A largely helical surface that mixes nonpolar side chains with charged ones poses a double problem: a binder must cover the greasy parts without stranding a charge or meeting one of the same sign. The surface here belonged to a luciferase-like domain-containing protein from Actinomycetes, and the binder was a nanobody (VHH). All structures were computed, and every effect on binding was a judgement drawn from a predicted interface, not a measurement.

Target sequence: MAHCRVPWQNQAPLGPVSACPLSGRRLLNGLRVFPHTESGTIPTWVGVGGSPESVVRTARHGFALMLAIIGGDVARFAPFSELFGRALAEFGQPVRPVGVHAPGHVAATDEQAWEEFLPHLEKTMRKVSAERGFRPPTRAELMRDVAPGGALHVGSPETVARKIADSLRTLGATRFDLKYGMAGMAHAHVL

Starting nanobody: QVQLQESGGGLVQAGGSLRLSCAASGRTLSIDAMGWFRQAPGKEREFVAAVRILLGDTYYADSVKGRFTISRDNAKNTVFLQMNSLKPEDTAVYYCAGWLDSSGGFRSGGADYWGKGTQVTVSS

The predicted pose of the binder on its target:
């Protein structure tokens, strides 16, 4: 479904992030801005949740695009990466990178990761669904999001690494931020 | 900034079909959704169908569900309304509409761009 129809997609600050301090984020016309890096120069990353206007605005300013993908199939967002590239060219901006911000959890095995993650995910989804007026997703629907191609990057280290690589390839992205907001778990960077 | 141009309207017998087109031009990259409303004489404009341009989701009014199909050609920035099994009650001016943000639904007051309309007349 579109940005406004993904029931648990939210623009709230991310959970604890050891490599990226989220407390300093600023919104630019409803966009989340991720100031970093160690170099401290370019590019500035702007988080978007599925609005074409937000992607176009990011491109107009020449910022890097961070796609916040919190449910459903990752490939559904490939047109946003394509739009970003077209908008950069139209505004005469240089090529800028695309990144992915998606939820997940790593444990020793796929089964353990899922067992640890599911209760927190279900609780969060009930809360978000109630706030947004959607029915909460079923366990079966959440399990589809854990399967290959889905937005939930949950599993063993090997499973999550493979899924991250597939997500980056699918979206033409070069950065992945794993969201741990459910339990205050350590943030993992994959480039 | 965005201009919407409808085509394909006309006169058709009940039970027949028509295909409406709406081409968008100008600064089209920010369009979230495109769709159709219709207005019969003396009645309020009513929603018919919409499609989200990048995501492809489609939406239909109950009165047309199963008979009308909305589709898109993103390369041409064009949406189509295939209208089958037409009834005299479908007689109206059909307006193309565009939304920069469709998160609030497909109300006429939320549309950012409008075409001039194309007449569809279904004879009994």
């Amino acid at each position: 479904m579109a940005h406004c129809r993904v029931p648990w997609q939210n623009q709230a600050p991310l959970g604890p992030v050891s490599a990226c301090p989220l407390s300093g984020r600023r919104l630019l016309n409803g966009l989340r801005v991720f100031p970093h890096t160690e170099s401290g120069t370019i590019p500035t990353w702007v988080g978007v949740g599925g609005s074409p206007e937000s992607v176009v605005r990011t491109a107009r300013h020449g910022f890097a695009l961070m796609l916040a993908i919190i449910g459903g199939d990752v490939a559904r967002f490939a047109p946003f990466s394509e739009l970003f590239g077209r908008a950069l060219a139209e505004f005469g901006q240089p090529v800028r990178p695309v990144g992915v911000h998606a939820p997940g959890h790593v444990a020793a095995t796929d089964e353990q990761a899922w067992e640890e993650f599911l209760p927190h995910l279900e609780k969060t989804m009930r809360k978000v669904s109630a706030e947004r007026g959607f029915r909460p997703p079923t366990r079966a629907e959440l399990m589809r999001d854990v399967a290959p191609g889905g937005a939930l990057h949950v599993g063993s280290p090997e499973t999550v690494a493979r899924k991250i690589a597939d997500s980056l390839r699918t979206l033409g992205a070069t950065r992945f931020d794993l969201k741990y907001g459910m339990a205050g778990m350590a943030h993992a960077h994959v480039l | 900034q965005v201009q919407l141009q409808e085509s394909g309207g006309g006169l058709v017998q009940a039970g027949g079909s028509l295909r409406l087109s709406c081409a968008a031009s100008g600064r089209t990259l920010s369009i979230d959704a495109m769709g159709w409303f219709r207005q019969a004489p003396g009645k309020e404009r009513e929603f018919v169908a919409a499609v989200r341009i990048l995501l492809g989701d489609t939406y239909y009014a109950d009165s047309v569900k199963g008979r009308f199909t909305i589709s898109r050609d993103n390369a041409k920035n064009t949406v189509f309304l295939q209208m089958n099994s037409l009834k005299p009650e479908d007689t109206a001016v059909y307006y193309c509409a565009g939304w920069l943000d469709s998160s609030g639904g497909f109300r006429s007051g939320g549309a950012d761009y409008w075409g001039k309309g194309t007449q569809v007349t279904v004879s009994s």

Numbering runs sequentially along each chain, not by an antibody scheme. In the starting model, binder CDR1 rested L29 on target L83 and A87, S30 on E53 and D32 on P52, while its R27 lay near target R60. In CDR2, L54 covered target P52, P79, F80 and L83, L55 met R76 and F80, and D57 formed a salt bridge with R76. Each step edited the best nanobody so far, called the template.

## Step 1

S30D/I31P/R52K was strongly disfavored by the calculation. No reliable pose emerged. Binder S30 had lain against target E53, so aspartate may have brought like charges together, while proline could have distorted CDR1. Binder R52, in CDR2, had lacked a stable contact.

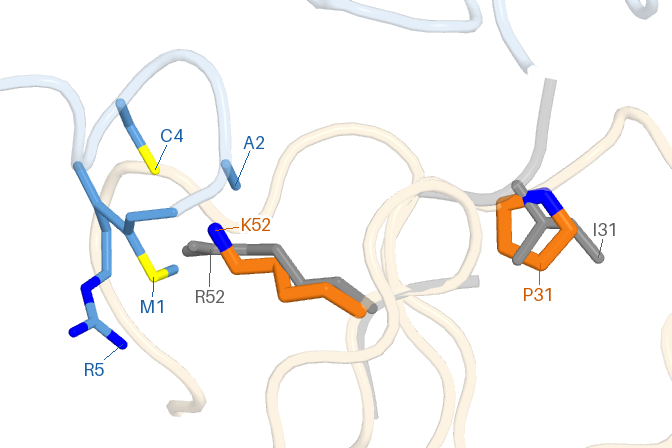
R52K and I31P, overlaid on the earlier pose, with target M1, A2, C4 and R5; old side chains are gray, new ones orange and target residues blue. Throughout, dashed lines are the polar contacts of just the one model drawn; only those that persist from model to model count as bonds in the text.

## Step 2

With S30R/D32Q/R52L, the modelled interface deteriorated sharply, and the binder could not be placed with confidence. Arginine might have complemented target E53, but it is much bulkier than serine. Glutamine also lengthened and neutralized the side chain against target P52. The cause remained unresolved.

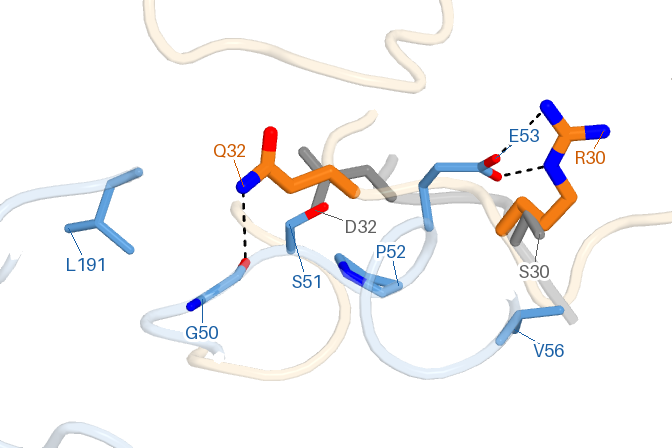
S30R and D32Q with target G50, S51, P52, E53 and V56.

## Step 3

R27F/S30A/R52K was predicted to stabilize the complex and became the template. Binder R27 had sat near the like charge of target R60; in a shifted pose, F27 lay against V56 and F91. Exchanging repulsion for nonpolar contact plausibly helped, although the edit was not tested alone. Binder A30 still met target E53, L29 additionally reached E90, and K52 made no lasting contact.

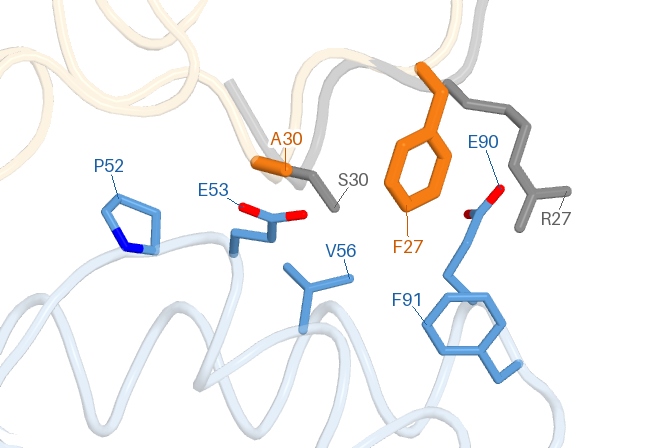
S30A and R27F with target P52, E53, V56, E90 and F91.

## Step 4

The calculation favored L54Y/D112Q, and both edits were carried forward. Binder Y54 touched the same target residues as leucine had: P52, P79, F80 and L83. Its broad ring may have covered this proline-rich, nonpolar patch more fully. D112Q removed a CDR3 charge without engaging the target, and its share was unknown.

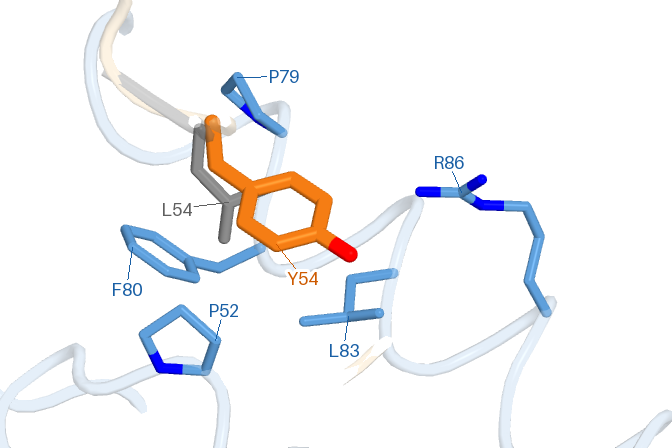
L54Y with target P52, P79, F80, L83 and R86.

## Step 5

F27Y/I31A/L100R was expected to reduce affinity greatly, and it yielded no dependable pose. Binder F27 had been resting on target V56, E90 and F91, where an added hydroxyl might have been hard to accommodate. Binder I31 and CDR3 residue L100 had only grazed target P52 and E53, respectively, so their edits may have acted through loop shape.

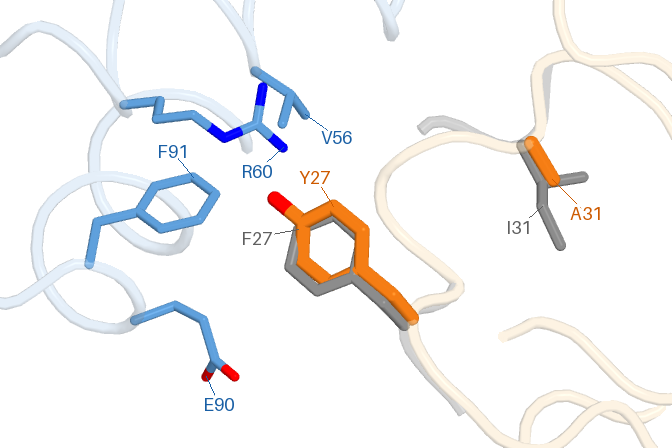
F27Y and I31A, overlaid on the earlier pose, with target V56, R60, E90 and F91.

## Step 6

F27R/A30G/Y54L was predicted to destabilize the complex. The pose moved, and binder R27 merely brushed target F91, giving up the ring's contacts with V56 and E90. Without the alanine methyl that had met target E53 and V56, G30 made only glancing contact. L54 kept the partners of Y54. Thinner CDR1 packing probably contributed.

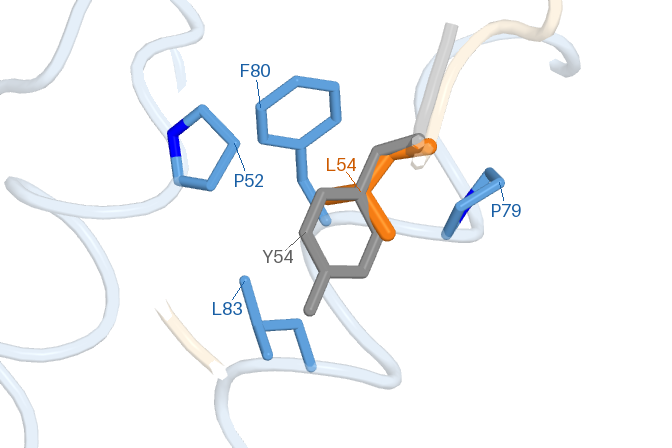
Y54L with target P52, P79, F80 and L83, the old binder overlaid on the new pose.

## Step 7

With L55W/L100K/G109S, the modelled interface improved, and this variant became the template. Binder L55 had touched only target R76 and F80. In an adjusted pose, W55 also reached N10, G50 and F77, hydrogen-bonded to the G50 backbone, and used its own backbone to hydrogen-bond with R76. Tryptophan offers both a wide nonpolar face and an NH donor, which seemed to suit this recess.

Binder K100 formed a salt bridge with target E53, which leucine had scarcely reached, while S109 had no persistent contact. Either W55 or K100, or both, could have accounted for the gain.

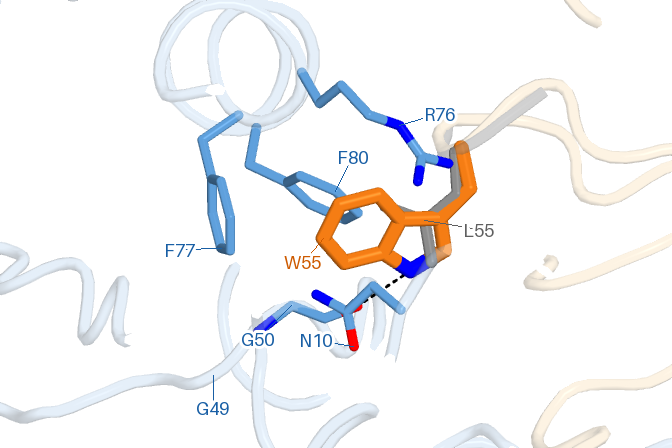
L55W with target N10, G49, G50, R76, F77 and F80, the old binder overlaid on the new pose.

## Step 8

The calculation heavily disfavored L29N/F106I and gave no trustworthy pose. Binder L29 had nestled against target L83, R86 and A87, a helix face where a polar amide would probably shed water with little compensation. F106 had not steadily touched the target but might have supported CDR3.

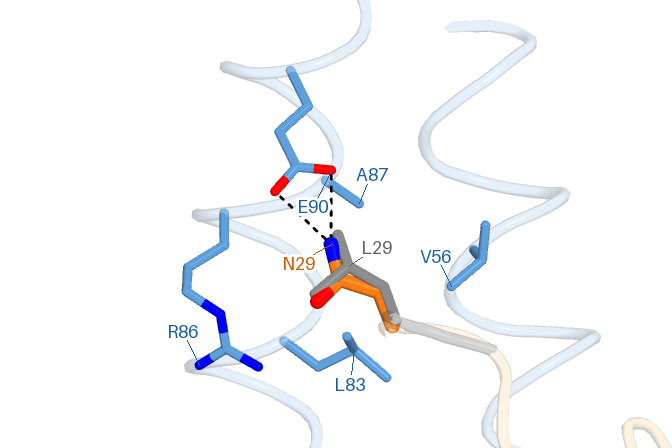
L29N with target V56, L83, R86, A87 and E90.

## Step 9

A large drop in affinity was expected from F27R/Y54L/W55L, which restored the starting residues at these positions. Binder R27 made no stable contact, and L55 retreated to target R76 and F80, losing the hydrogen bonds. L54 kept the same partners as tyrosine. As the pose shifted, binder A30 picked up target E53 and L29 lost R86.

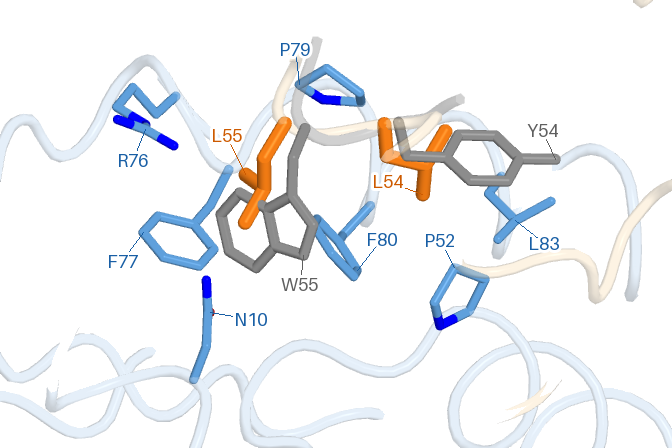
W55L and Y54L with target N10, P52, R76, F77, P79, F80 and L83.

## Step 10

Y54M/S103T was predicted to destabilize the complex severely, leaving the pose uncertain. Methionine is nonpolar, but its flexible chain may have been a poor substitute for a flat ring over target P52, P79, F80 and L83. Binder S103 had no regular target partner, though an effect on CDR3 could not be excluded.

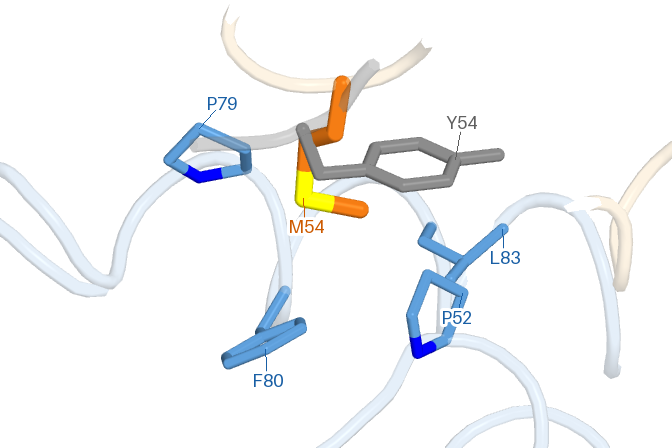
Y54M with target P52, P79, F80 and L83.

## Step 11

The modelled interface deteriorated markedly with L29F/I31L/G104T. Binder F29 kept target L83, R86 and A87 and added E90, but the pose moved and F27 lost E90. The larger ring may have displaced its neighbor. Binder L31 still only skimmed target P52, and T104 made no steady contact, although replacing glycine could have strained CDR3.

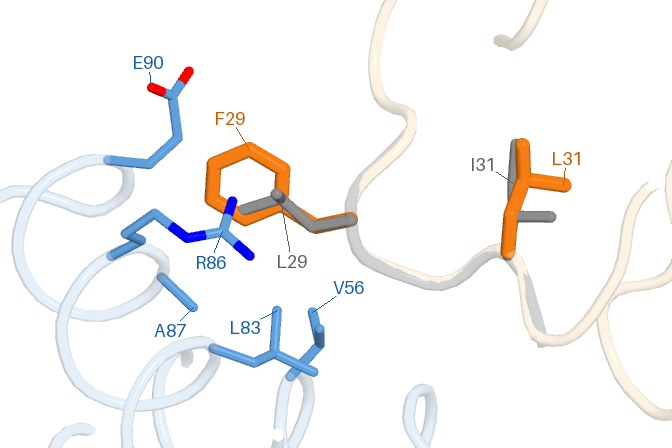
L29F and I31L with target V56, L83, R86, A87 and E90.

## Step 12

Y54N/Y59S/G105R was strongly disfavored by the calculation, with no credible placement. A short, polar asparagine would be ill suited to the nonpolar target patch around P79 and F80. Binder Y59 and G105 had lacked stable contacts, so any effect of their replacement was probably indirect.

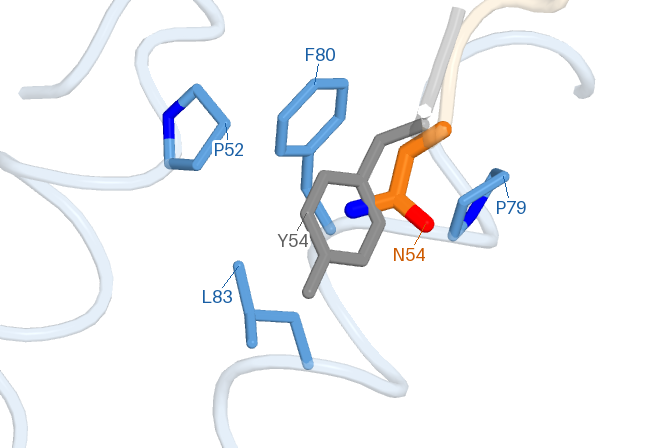
Y54N, overlaid on the earlier pose, with target P52, P79, F80 and L83.

## Step 13

Y54L/W55L was expected to reduce affinity substantially. The pose shifted; binder L54 retained its partners, but L55 lost target N10, G50 and F77 along with the hydrogen bonds. Because F27 and K100 were unedited, this step showed that the CDR2 aromatic pair mattered to the prediction, without apportioning the effect between them.

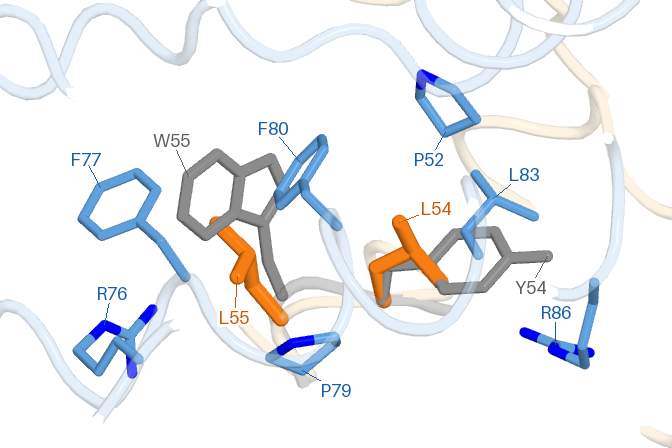
Y54L and W55L with target P52, R76, F77, P79, F80 and L83.

## Step 14

For D32E/W55Y, the calculation predicted a much less stable complex. In the altered pose, binder Y55 reached only target R76 and F80, as leucine had, and the hydrogen bonds were gone. An aromatic ring alone thus seemed insufficient to replace the indole. Binder E32 stayed against target P52, but its extra length may also have carried a cost.

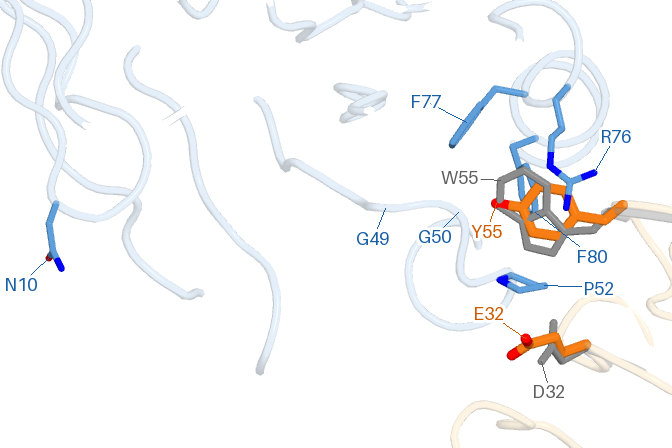
W55Y and D32E with target N10, G49, G50, P52, R76, F77 and F80.

## Step 15

A30G/Y54L/W55L caused a steep deterioration of the modelled interface. The pose moved, and binder G30 only grazed target P52, E53 and V56, whereas alanine had sat against V56. L55 again lost the wider contacts of tryptophan. The leucine pair had already produced a large decline in step 13, so the cost of glycine could not be established.

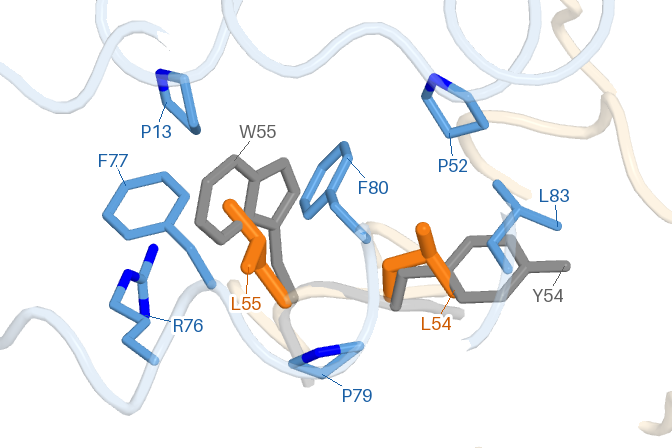
W55L and Y54L with target P52, R76, F77, P79, F80 and L83.

## Step 16

D32E/Y54F/Y59N was predicted to reduce affinity sharply, and no pose could be assigned with confidence. Phenylalanine preserved the ring at binder position 54 but lacked the hydroxyl, for which no hydrogen bond to the target had been identified. The earlier contacts did not explain the result; E32 beside target P52, or the loss of binder Y59, could equally have been responsible.

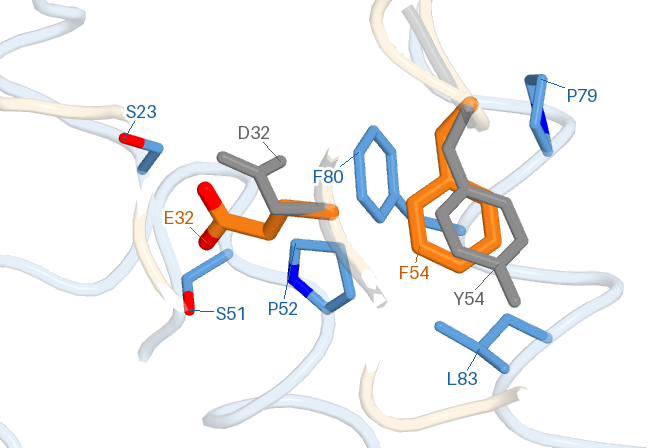
Y54F and D32E, overlaid on the earlier pose, with target S51, P52, P79, F80 and L83.

## The resulting design

The best design was the template from step 7, carrying R27F/S30A/R52K/L54Y/L55W/L100K/G109S/D112Q. The calculation favored it greatly over the start and modelled its interface with confidence.

Final nanobody: QVQLQESGGGLVQAGGSLRLSCAASGFTLAIDAMGWFRQAPGKEREFVAAVKIYWGDTYYADSVKGRFTISRDNAKNTVFLQMNSLKPEDTAVYYCAGWKDSSGGFRSSGAQYWGKGTQVTVSS

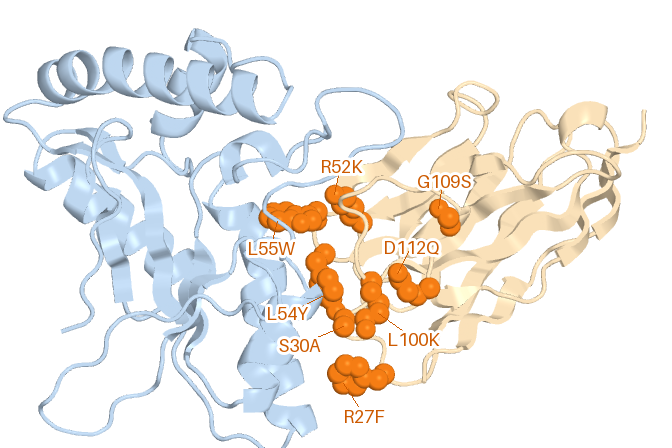
The whole final complex, with the target pale blue, the binder pale orange and side chains that differ from the start as orange spheres.

The predictions favored nonpolar coverage by CDR1 and CDR2, flanked by complementary charges. In binder CDR1, this meant phenylalanine at 27 against target V56, E90 and F91, leucine at 29 on L83, R86 and A87, alanine at 30 against V56, and aspartate at 32 beside P52. In CDR2, it meant tyrosine at 54 over target P52, P79, F80 and L83, and tryptophan at 55, reaching N10 and F77 and hydrogen-bonding with G50 and R76. Binder D57 and K100 supplied salt bridges to target R76 and E53, respectively.

The predictions argued against a positive charge at binder position 27, polar or bulkier residues at 29, charged residues at 30, glutamine or glutamate at 32, and smaller side chains at 54 and 55. Because edits always came in groups, these preferences remained inferences, with the firmest support for keeping Y54 and W55 together.